Engineer: The target is transcription factor Pcc1 from Galdieria: MESESSTWPCYEEHWVPFASPDLALVALKSIQADPELRPNQVKRILSVQDNSLHVQLYAKDERALRMALQSLQQMIYVVQTAITWFSTDYWKTAA

The starting nanobody, numbered sequentially like the target, is: QVQLVESGGGLVQPGGSLRLSCAASGSKSPYTIFGWYRQAPGEQRESVASMLVDMARHYADSVKGRFTISRDNAKNTVALQMNSLKPEDTAVYYCHALTMAHQSHAMYWGQGTQVTVSS

This is the structural model for those sequences.
């Protein structure tokens, strides 16, 4: 949905490196499947560029931007952990 | 809250085929990791096949070339196609998922479906 009357004055972009473009794509697909909790305060746009996840964050104010970045960092940590677990079939942790 | 429901188990003759399915209910977020595990009576639970989103797949050596894990994003389901079944494939098969939920992760197990390979 395009922004109509609202403004997105706060903006950051980040590139998060992965070992390969395929792993960056795993991160994109996993994080995009989890919808934004506050869509009227934060908008995030994800794409893959080479081996990096490119992240664009738009927010209504600096507090919302900082909270969105912290949430994104937690999601990236989860994806990186999942990639590691996948390589080992770590069923004991899953149980 | 995600609930995993397996289906497709049953009795089949050696050399036959079965297709297991696992449906996730209550989640908008599909799986970051999805896997099939099995446990025969008196044995430890073992990994059979796993999938990272819809991209990379791993298989136990004992099932390579015979079993195929796949997913249907439209139905939010994953499947295990089991061909050339052998008596040693007899077990309860469980689906397992690691999902992204509420900007964290969660792990789930199904209740299991029996596969019996016998003449």
């Amino acid at each position: 949905m395009e922004s109509e009357s609202s403004t997105w004055p706060c903006y950051e972009e980040h590139w998060v490196p992965f070992a390969s473009p395929d792993l960056a794509l795993v991160a994109l697909k996993s994080i995009q499947a989890d919808p934004e909790l506050r869509p009227n305060q934060v908008k995030r746009i994800l794409s893959v560029q080479d081996n990096s996840l490119h992240v664009q964050l738009y927010a209504k104010d600096e507090r919302a931007l900082r909270m969105a970045l912290q949430s994104l960092q937690q999601m990236i940590y989860v994806v990186q952990t999942a990639i590691t677990w996948f390589s080992t079939d770590y069923w004991k942790t899953a149980a | 809250q995600v609930q995993l429901v397996e289906s497709g188990g049953g009795l089949v003759q050696p050399g036959g085929s079965l297709r297991l399915s696992c449906a996730a209910s209550g989640s908008k977020s599909p799986y970051t990791i999805f896997g099939w595990y099995r446990q025969a009576p008196g044995e430890q639970r073992e990994s059979v096949a796993s999938m990272l989103v819809d991209m990379a797949r791993h298989y136990a050596d004992s099932v390579k070339g015979r079993f195929t894990i796949s997913r249907d994003n439209a139905k939010n389901t994953v499947a295990l196609q089991m061909n050339s079944l052998k008596p040693e494939d007899t077990a309860v098969y469980y689906c397992h998922a690691l999902t992204m939920a509420h900007q964290s992760h969660a792990m789930y197990w199904g209740q299991g479906t029996q596969v019996t390979v016998s003449s």

Analyst: Every structure and effect described here is a computed prediction, not a measurement.

Engineer: What does His58Arg do in the binder's CDR2?

Analyst: The calculation favors it, and it becomes the baseline. His58 rests against the target's Phe86. Arginine keeps that contact and adds a salt bridge to the target's Asp89, so its longer reach and positive charge probably explain the gain.

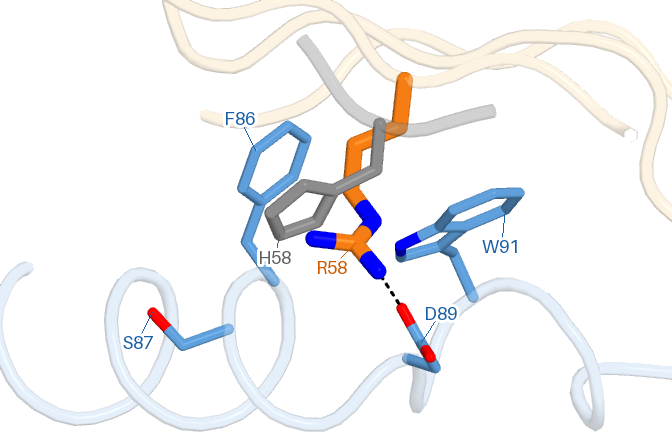
His58Arg beside target Phe86 and Asp89, with the old side chain gray, the new one orange and target residues blue. Each close-up shows one of several predicted models, with close polar atoms joined by dashes; only those that persist from model to model count as bonds in the text.

Engineer: And Met100Phe, in CDR3?

Analyst: This ranks better and is carried forward. Methionine lies against the target's Ile31, Met75 and Val78, while phenylalanine touches Ser30, Asp34, Met75, Val78 and Val79. A broad, rigid ring seems to cover this largely nonpolar patch more fully. Elsewhere some packing is lost, but hydrogen bonds appear, including one from the binder's Gln103 backbone to target Asp34.

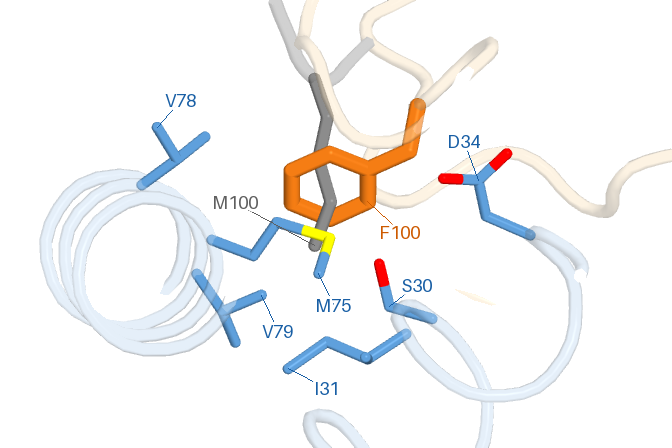
Met100Phe among target Ser30, Asp34, Met75, Val78 and Val79.

Engineer: What about Leu52Lys with Met55Val, both in CDR2?

Analyst: The pair ranks far worse, so the baseline stands. In the baseline, Leu52 sits against the target's Val26 and Phe86, and Met55 stretches along Asp22, Leu25, Val26 and Lys29. The new design has no reliable placement on the target. A charge in a greasy site or a shorter side chain along the helix could each be responsible.

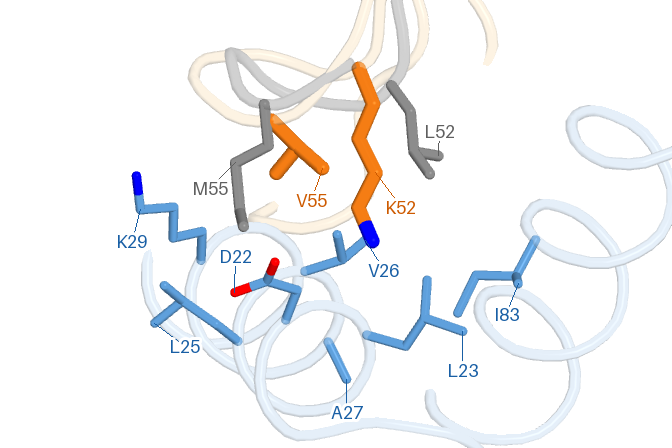
Leu52Lys and Met55Val laid onto the earlier pose, near target Asp22, Leu25, Val26 and Lys29.

Engineer: How does Ile33Val in CDR1 fare alongside Leu52Gly?

Analyst: They are strongly disfavored by the calculation and are dropped. The binder's Ile33 normally meets target Ala82 and Trp85, close to where Leu52 covers Val26 and Phe86. Both replacements remove nonpolar bulk, which may leave this region underfilled, but the predicted arrangement is too uncertain to show new contacts.

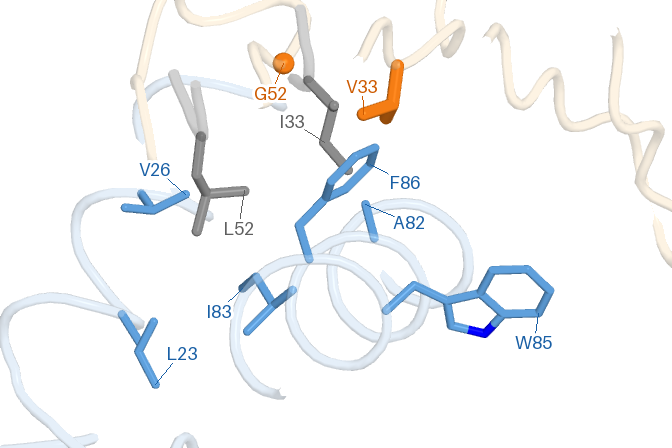
Ile33Val and Leu52Gly with target Val26, Ala82, Trp85 and Phe86.

Engineer: Suppose Pro30Asp, Val53Phe and Phe100Tyr come together, one in each CDR.

Analyst: That design is computed to be highly unfavorable and is set aside. The original residues all touch the target: Pro30 at Ala33, Val53 at Val26 and Lys29, and Phe100 at the patch around Met75. No dependable complex emerges afterward. Added charge, added bulk and a hydroxyl facing nonpolar residues are all possible causes.

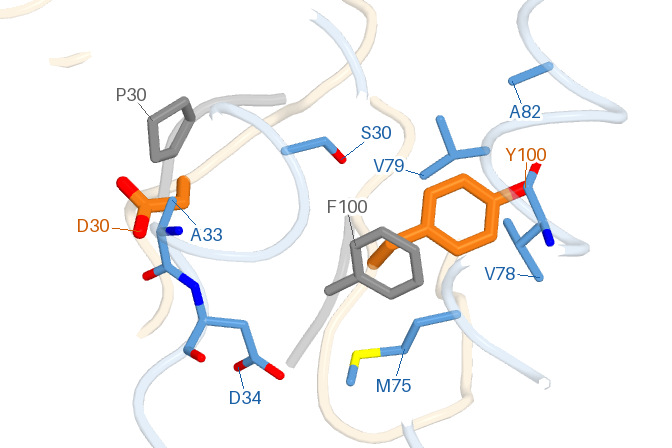
Phe100Tyr and Pro30Asp laid onto the earlier pose, with target Ala33, Met75, Val78 and Val79.

Engineer: What happens with Tyr59Gly in CDR2 and Phe100Ile?

Analyst: The design ranks worse, leaving the baseline unchanged. Isoleucine reaches the same target residues as phenylalanine, plus Ile31, though it may fit them less snugly. Glycine gives up Tyr59's faint contact with target Trp91 and could loosen the backbone. The binder's Gln103 also loses its hydrogen bond to target Glu36. Neither replacement can be singled out.

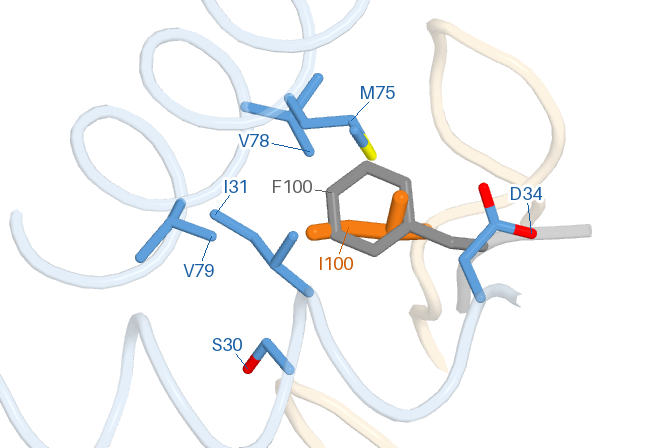
Phe100Ile among target Ser30, Ile31, Asp34, Met75, Val78 and Val79.

Engineer: Consider Thr32Leu in CDR1, with Thr99Arg and Met107Glu in CDR3.

Analyst: This combination is computed to be favorable, and all three enter the baseline. Thr32 hydrogen-bonds to the target's Ser30. Leucine gives up that bond but still touches Ser30 and extends to Val78, Val79 and Ala82, a nonpolar surface that suits it. Binder positions 99 and 107 have no lasting target contact before or after. Leucine offers the most visible explanation, although its effect is not isolated.

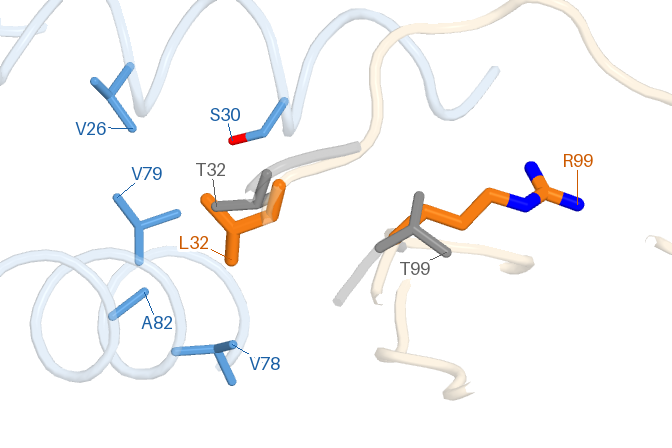
Thr32Leu and Thr99Arg, with target Ser30, Val78, Val79 and Ala82.

Engineer: What does Lys28Leu do on its own, in CDR1?

Analyst: It ranks far worse and is not kept. Neither side chain holds a steady contact with the target, yet the binder shifts. Its Leu32 leaves target Ser30 and its Ile33 leaves Trp85, while its framework gains contacts with Trp91. The contacts do not explain why this replacement moves it.

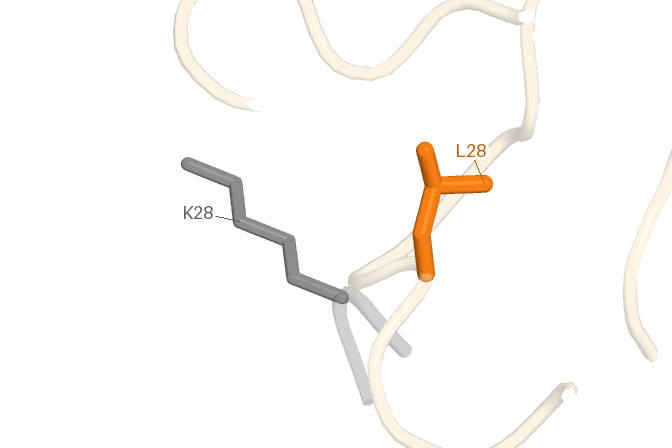
Lys28Leu, with the old binder laid onto the new pose and no target residue near enough to draw.

Engineer: And Ser50Gly, at the start of CDR2?

Analyst: The calculation strongly disfavors it, so serine stays. Ser50 lies against the target's Trp85 and Phe86, whereas glycine only grazes Phe86 and Trp91. The binder moves, and its Ile33 loses target Ala82 and Trp85. Even a small side chain appears to help seat the binder against these rings.

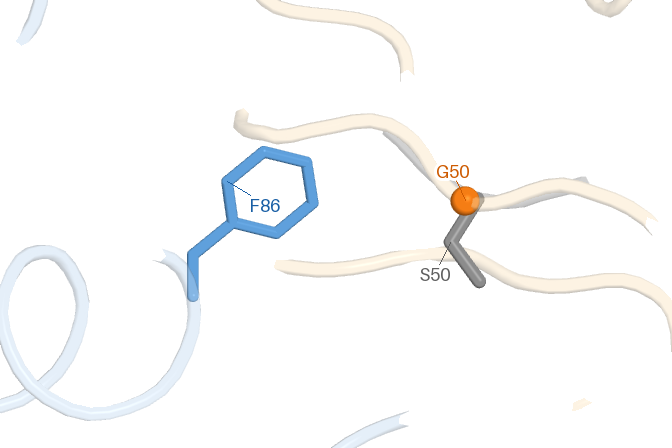
Ser50Gly near target Phe86, with the old binder laid onto the new pose.

Engineer: How about Ile33Leu, Arg57Gly and Ser104Leu, spread over the three CDRs?

Analyst: Together they rank worse, and the baseline holds. Ile33 touches the target's Ala82, Trp85 and Phe86, but leucine retains only Phe86, suggesting that branching matters as well as size. The other replacements remove marginal contacts, Arg57's with target Phe86 and Asp89 and Ser104's with Asp34, and may contribute too.

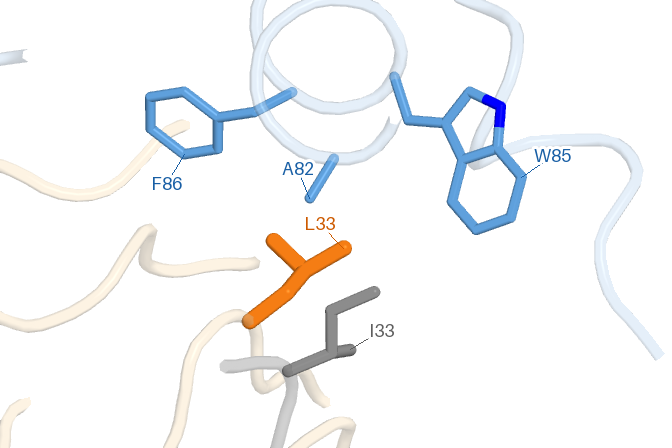
Ile33Leu beside target Ala82, Trp85 and Phe86.

Engineer: What comes of Ser50Glu with Asp54Trp in CDR2?

Analyst: The result is computed to be very unfavorable and is discarded. Glutamate meets the target's Trp91 instead of Trp85 and Phe86. Tryptophan spreads over target Val26, Lys29, Ser30 and Ala33 and hydrogen-bonds to Ser30, but it cannot make Asp54's salt bridge to Lys29. The binder also shifts. The new packing apparently does not offset the lost charge pair, an acid beside aromatic rings, or both.

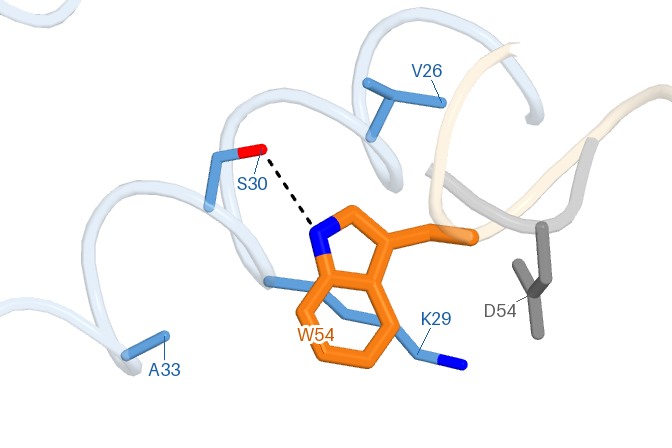
Asp54Trp with target Val26, Lys29, Ser30 and Ala33.

Engineer: What about Ala56Ser and Arg58Lys, in the same loop?

Analyst: They rank far worse, and neither is retained. In this baseline, Ala56 touches the target's Tyr90, while Arg58 lies against Trp85 and Phe86 and hydrogen-bonds to the Trp85 backbone. In the shifted complex, serine meets Phe86. Lysine touches Phe86 and Trp91, bonds to the Phe86 backbone and forms a salt bridge with Asp89. Those contacts look reasonable, so the cost may lie elsewhere, as the binder's Leu32 and Ile33 lose target Ser30 and Trp85.

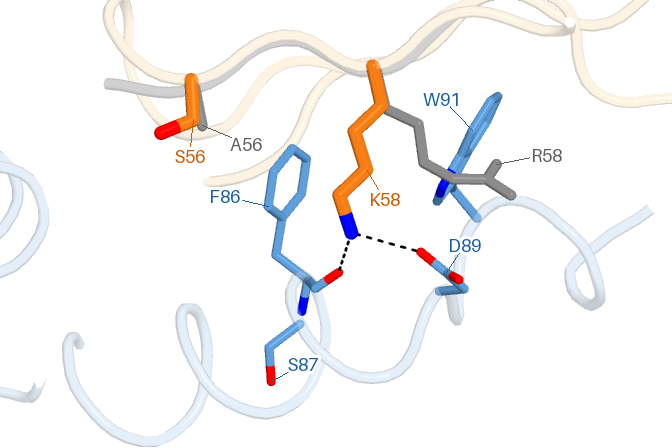
Arg58Lys and Ala56Ser near target Phe86, Asp89 and Trp91, with the old binder laid onto the new pose.

Engineer: Take Ala56Leu and Arg57Ala, with Gln103Arg in CDR3.

Analyst: This set is disfavored by the calculation and goes no further. Gln103 hydrogen-bonds to the target's Glu36 and, through its own backbone, to Asp34, while nestling against Leu37, Ser71 and Met75. Arginine merely brushes Tyr77 as the binder repositions. Position 56 trades target Tyr90 for Phe86, and position 57 stays peripheral. Losing the glutamine's network is a plausible cause, though not an isolated one.

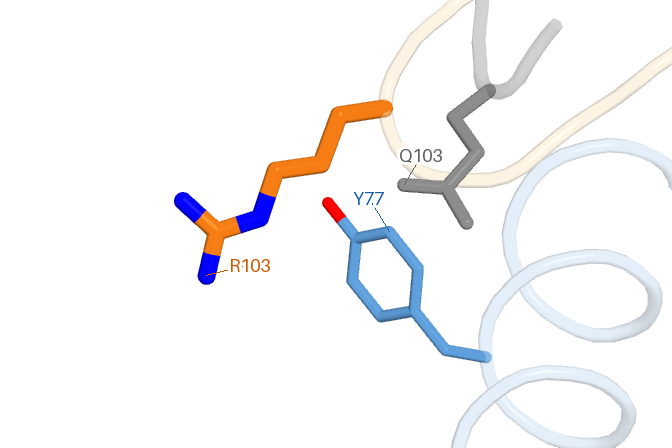
Gln103Arg near target Tyr77, with the old binder laid onto the new pose.

Engineer: What does Asp54Leu do by itself?

Analyst: It ranks far worse, so aspartate remains. Leucine is similar in shape but uncharged, and cannot form the salt bridge with the target's Lys29. The prediction no longer settles on a trustworthy complex. Since tryptophan here also belongs to a much poorer design, the charge pair probably helps hold CDR2 in place.

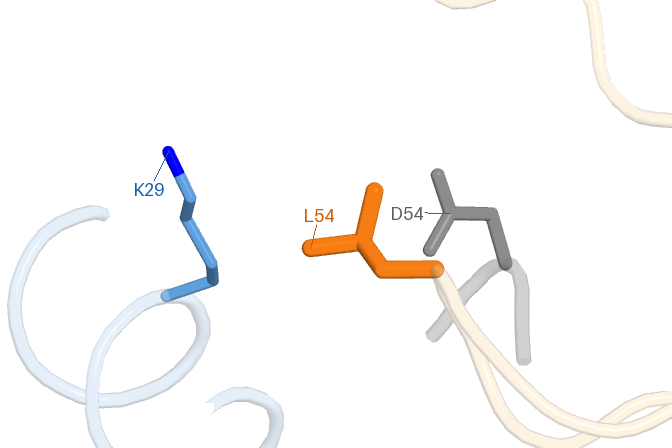
Asp54Leu beside target Lys29.

Engineer: And Gln103Trp alone?

Analyst: The calculation disfavors it heavily, and the baseline keeps glutamine. Tryptophan touches only the target's Gln74, abandoning the hydrogen bonds to Asp34 and Glu36 and the fit against Leu37, Ser71 and Met75. The binder shifts as well. Like arginine, it is larger than glutamine, which suggests that this site suits a slim, neutral, polar side chain.

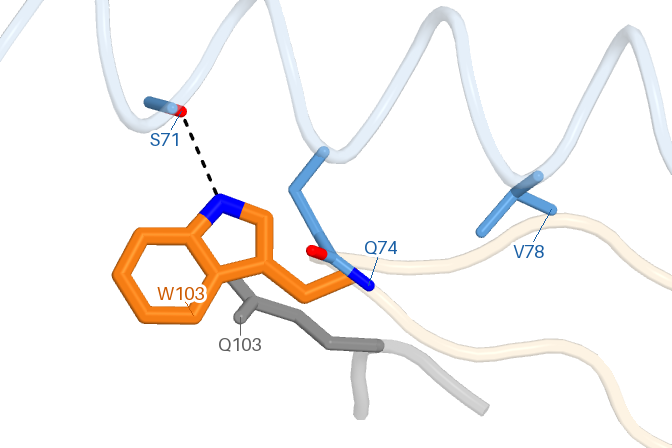
Gln103Trp near target Ser71, Gln74 and Val78, with the old binder laid onto the new pose.

Engineer: How does Ser50Tyr fare with His105Arg in CDR3?

Analyst: The pair ranks better and becomes the baseline. Tyrosine keeps serine's contacts with the target's Trp85 and Phe86 and adds Trp91, placing a ring among rings. The binder's framework Ser47 leaves Trp85 for Trp91 and hydrogen-bonds to its backbone. Arg105 touches target Val78, just as histidine does. Tyrosine seems the likelier contributor, but the two replacements are not separated.

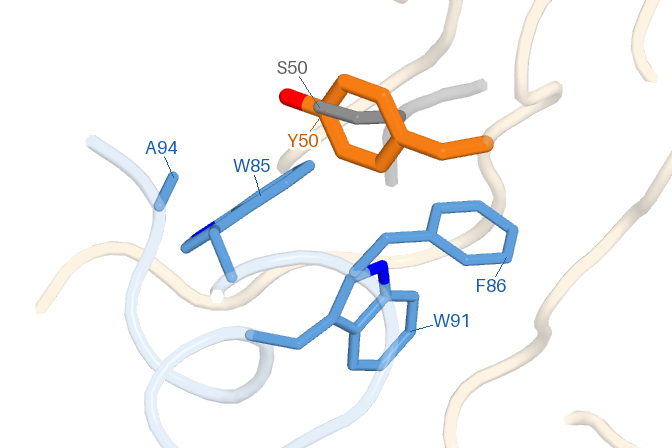
Ser50Tyr with target Trp85, Phe86, Trp91 and Ala94.

Engineer: What about Leu52Tyr?

Analyst: It is computed to be strongly unfavorable, so leucine stays. Tyrosine retains the target's Val26 and Phe86, adds Ala82 and Ile83, and hydrogen-bonds to Ser30. However, the binder's Leu32 loses target Val78, Arg58 loses its bond to the Thr88 backbone, and Ala60 loses Trp91. The larger ring may pry neighboring contacts apart. With lysine and glycine also in poorer designs, a medium nonpolar side chain seems to fit best.

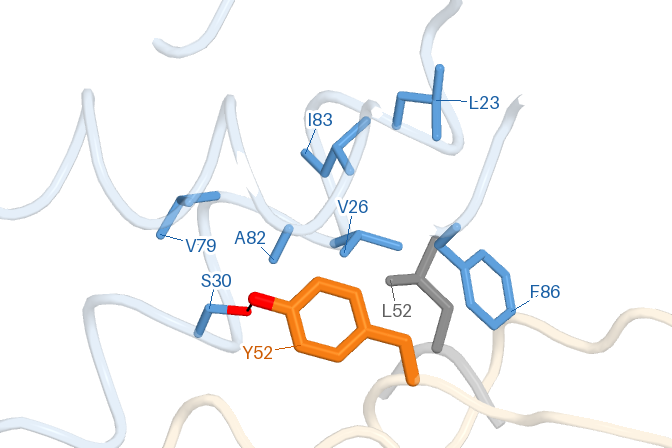
Leu52Tyr among target Val26, Ser30, Ala82, Ile83 and Phe86.

Engineer: Which design comes out best overall?

Analyst: The baseline carrying Thr32Leu, Ser50Tyr, His58Arg, Thr99Arg, Met100Phe, His105Arg and Met107Glu. It ranks far better than the start, and its interface is predicted with confidence.

Its sequence is: QVQLVESGGGLVQPGGSLRLSCAASGSKSPYLIFGWYRQAPGEQRESVAYMLVDMARRYADSVKGRFTISRDNAKNTVALQMNSLKPEDTAVYYCHALRFAHQSRAEYWGQGTQVTVSS

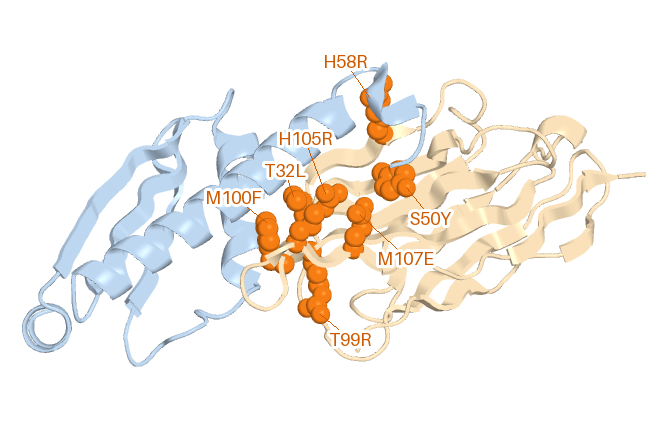
The final complex, with the target pale blue, the binder pale orange and side chains that differ from the start as orange spheres.

Engineer: So what does this target want from a binder?

Analyst: The predictions favor well-fitted nonpolar cover on its helices. That means phenylalanine at binder position 100 and leucine at 32 over the target's Val78 and Val79, isoleucine at 33 against Ala82 and Trp85, leucine at 52 against Val26 and Phe86, and methionine at 55 along Asp22 to Lys29. Around the target's Trp85, Phe86 and Trp91, they favor tyrosine at 50 and arginine at 58. Support for positions 32, 33 and 55, and for the tyrosine, comes from combined replacements.

They also favor two polar anchors: the binder's Asp54 paired with target Lys29, and its Gln103 bonded to Asp34 and Glu36.

They argue against swapping those anchors for hydrophobic side chains, stripping position 50 to glycine, enlarging position 52 to tyrosine, or putting leucine in place of Lys28, even though that lysine makes no steady contact. Extra contacts at one residue do not guarantee stronger predicted binding when the rest of the interface slips.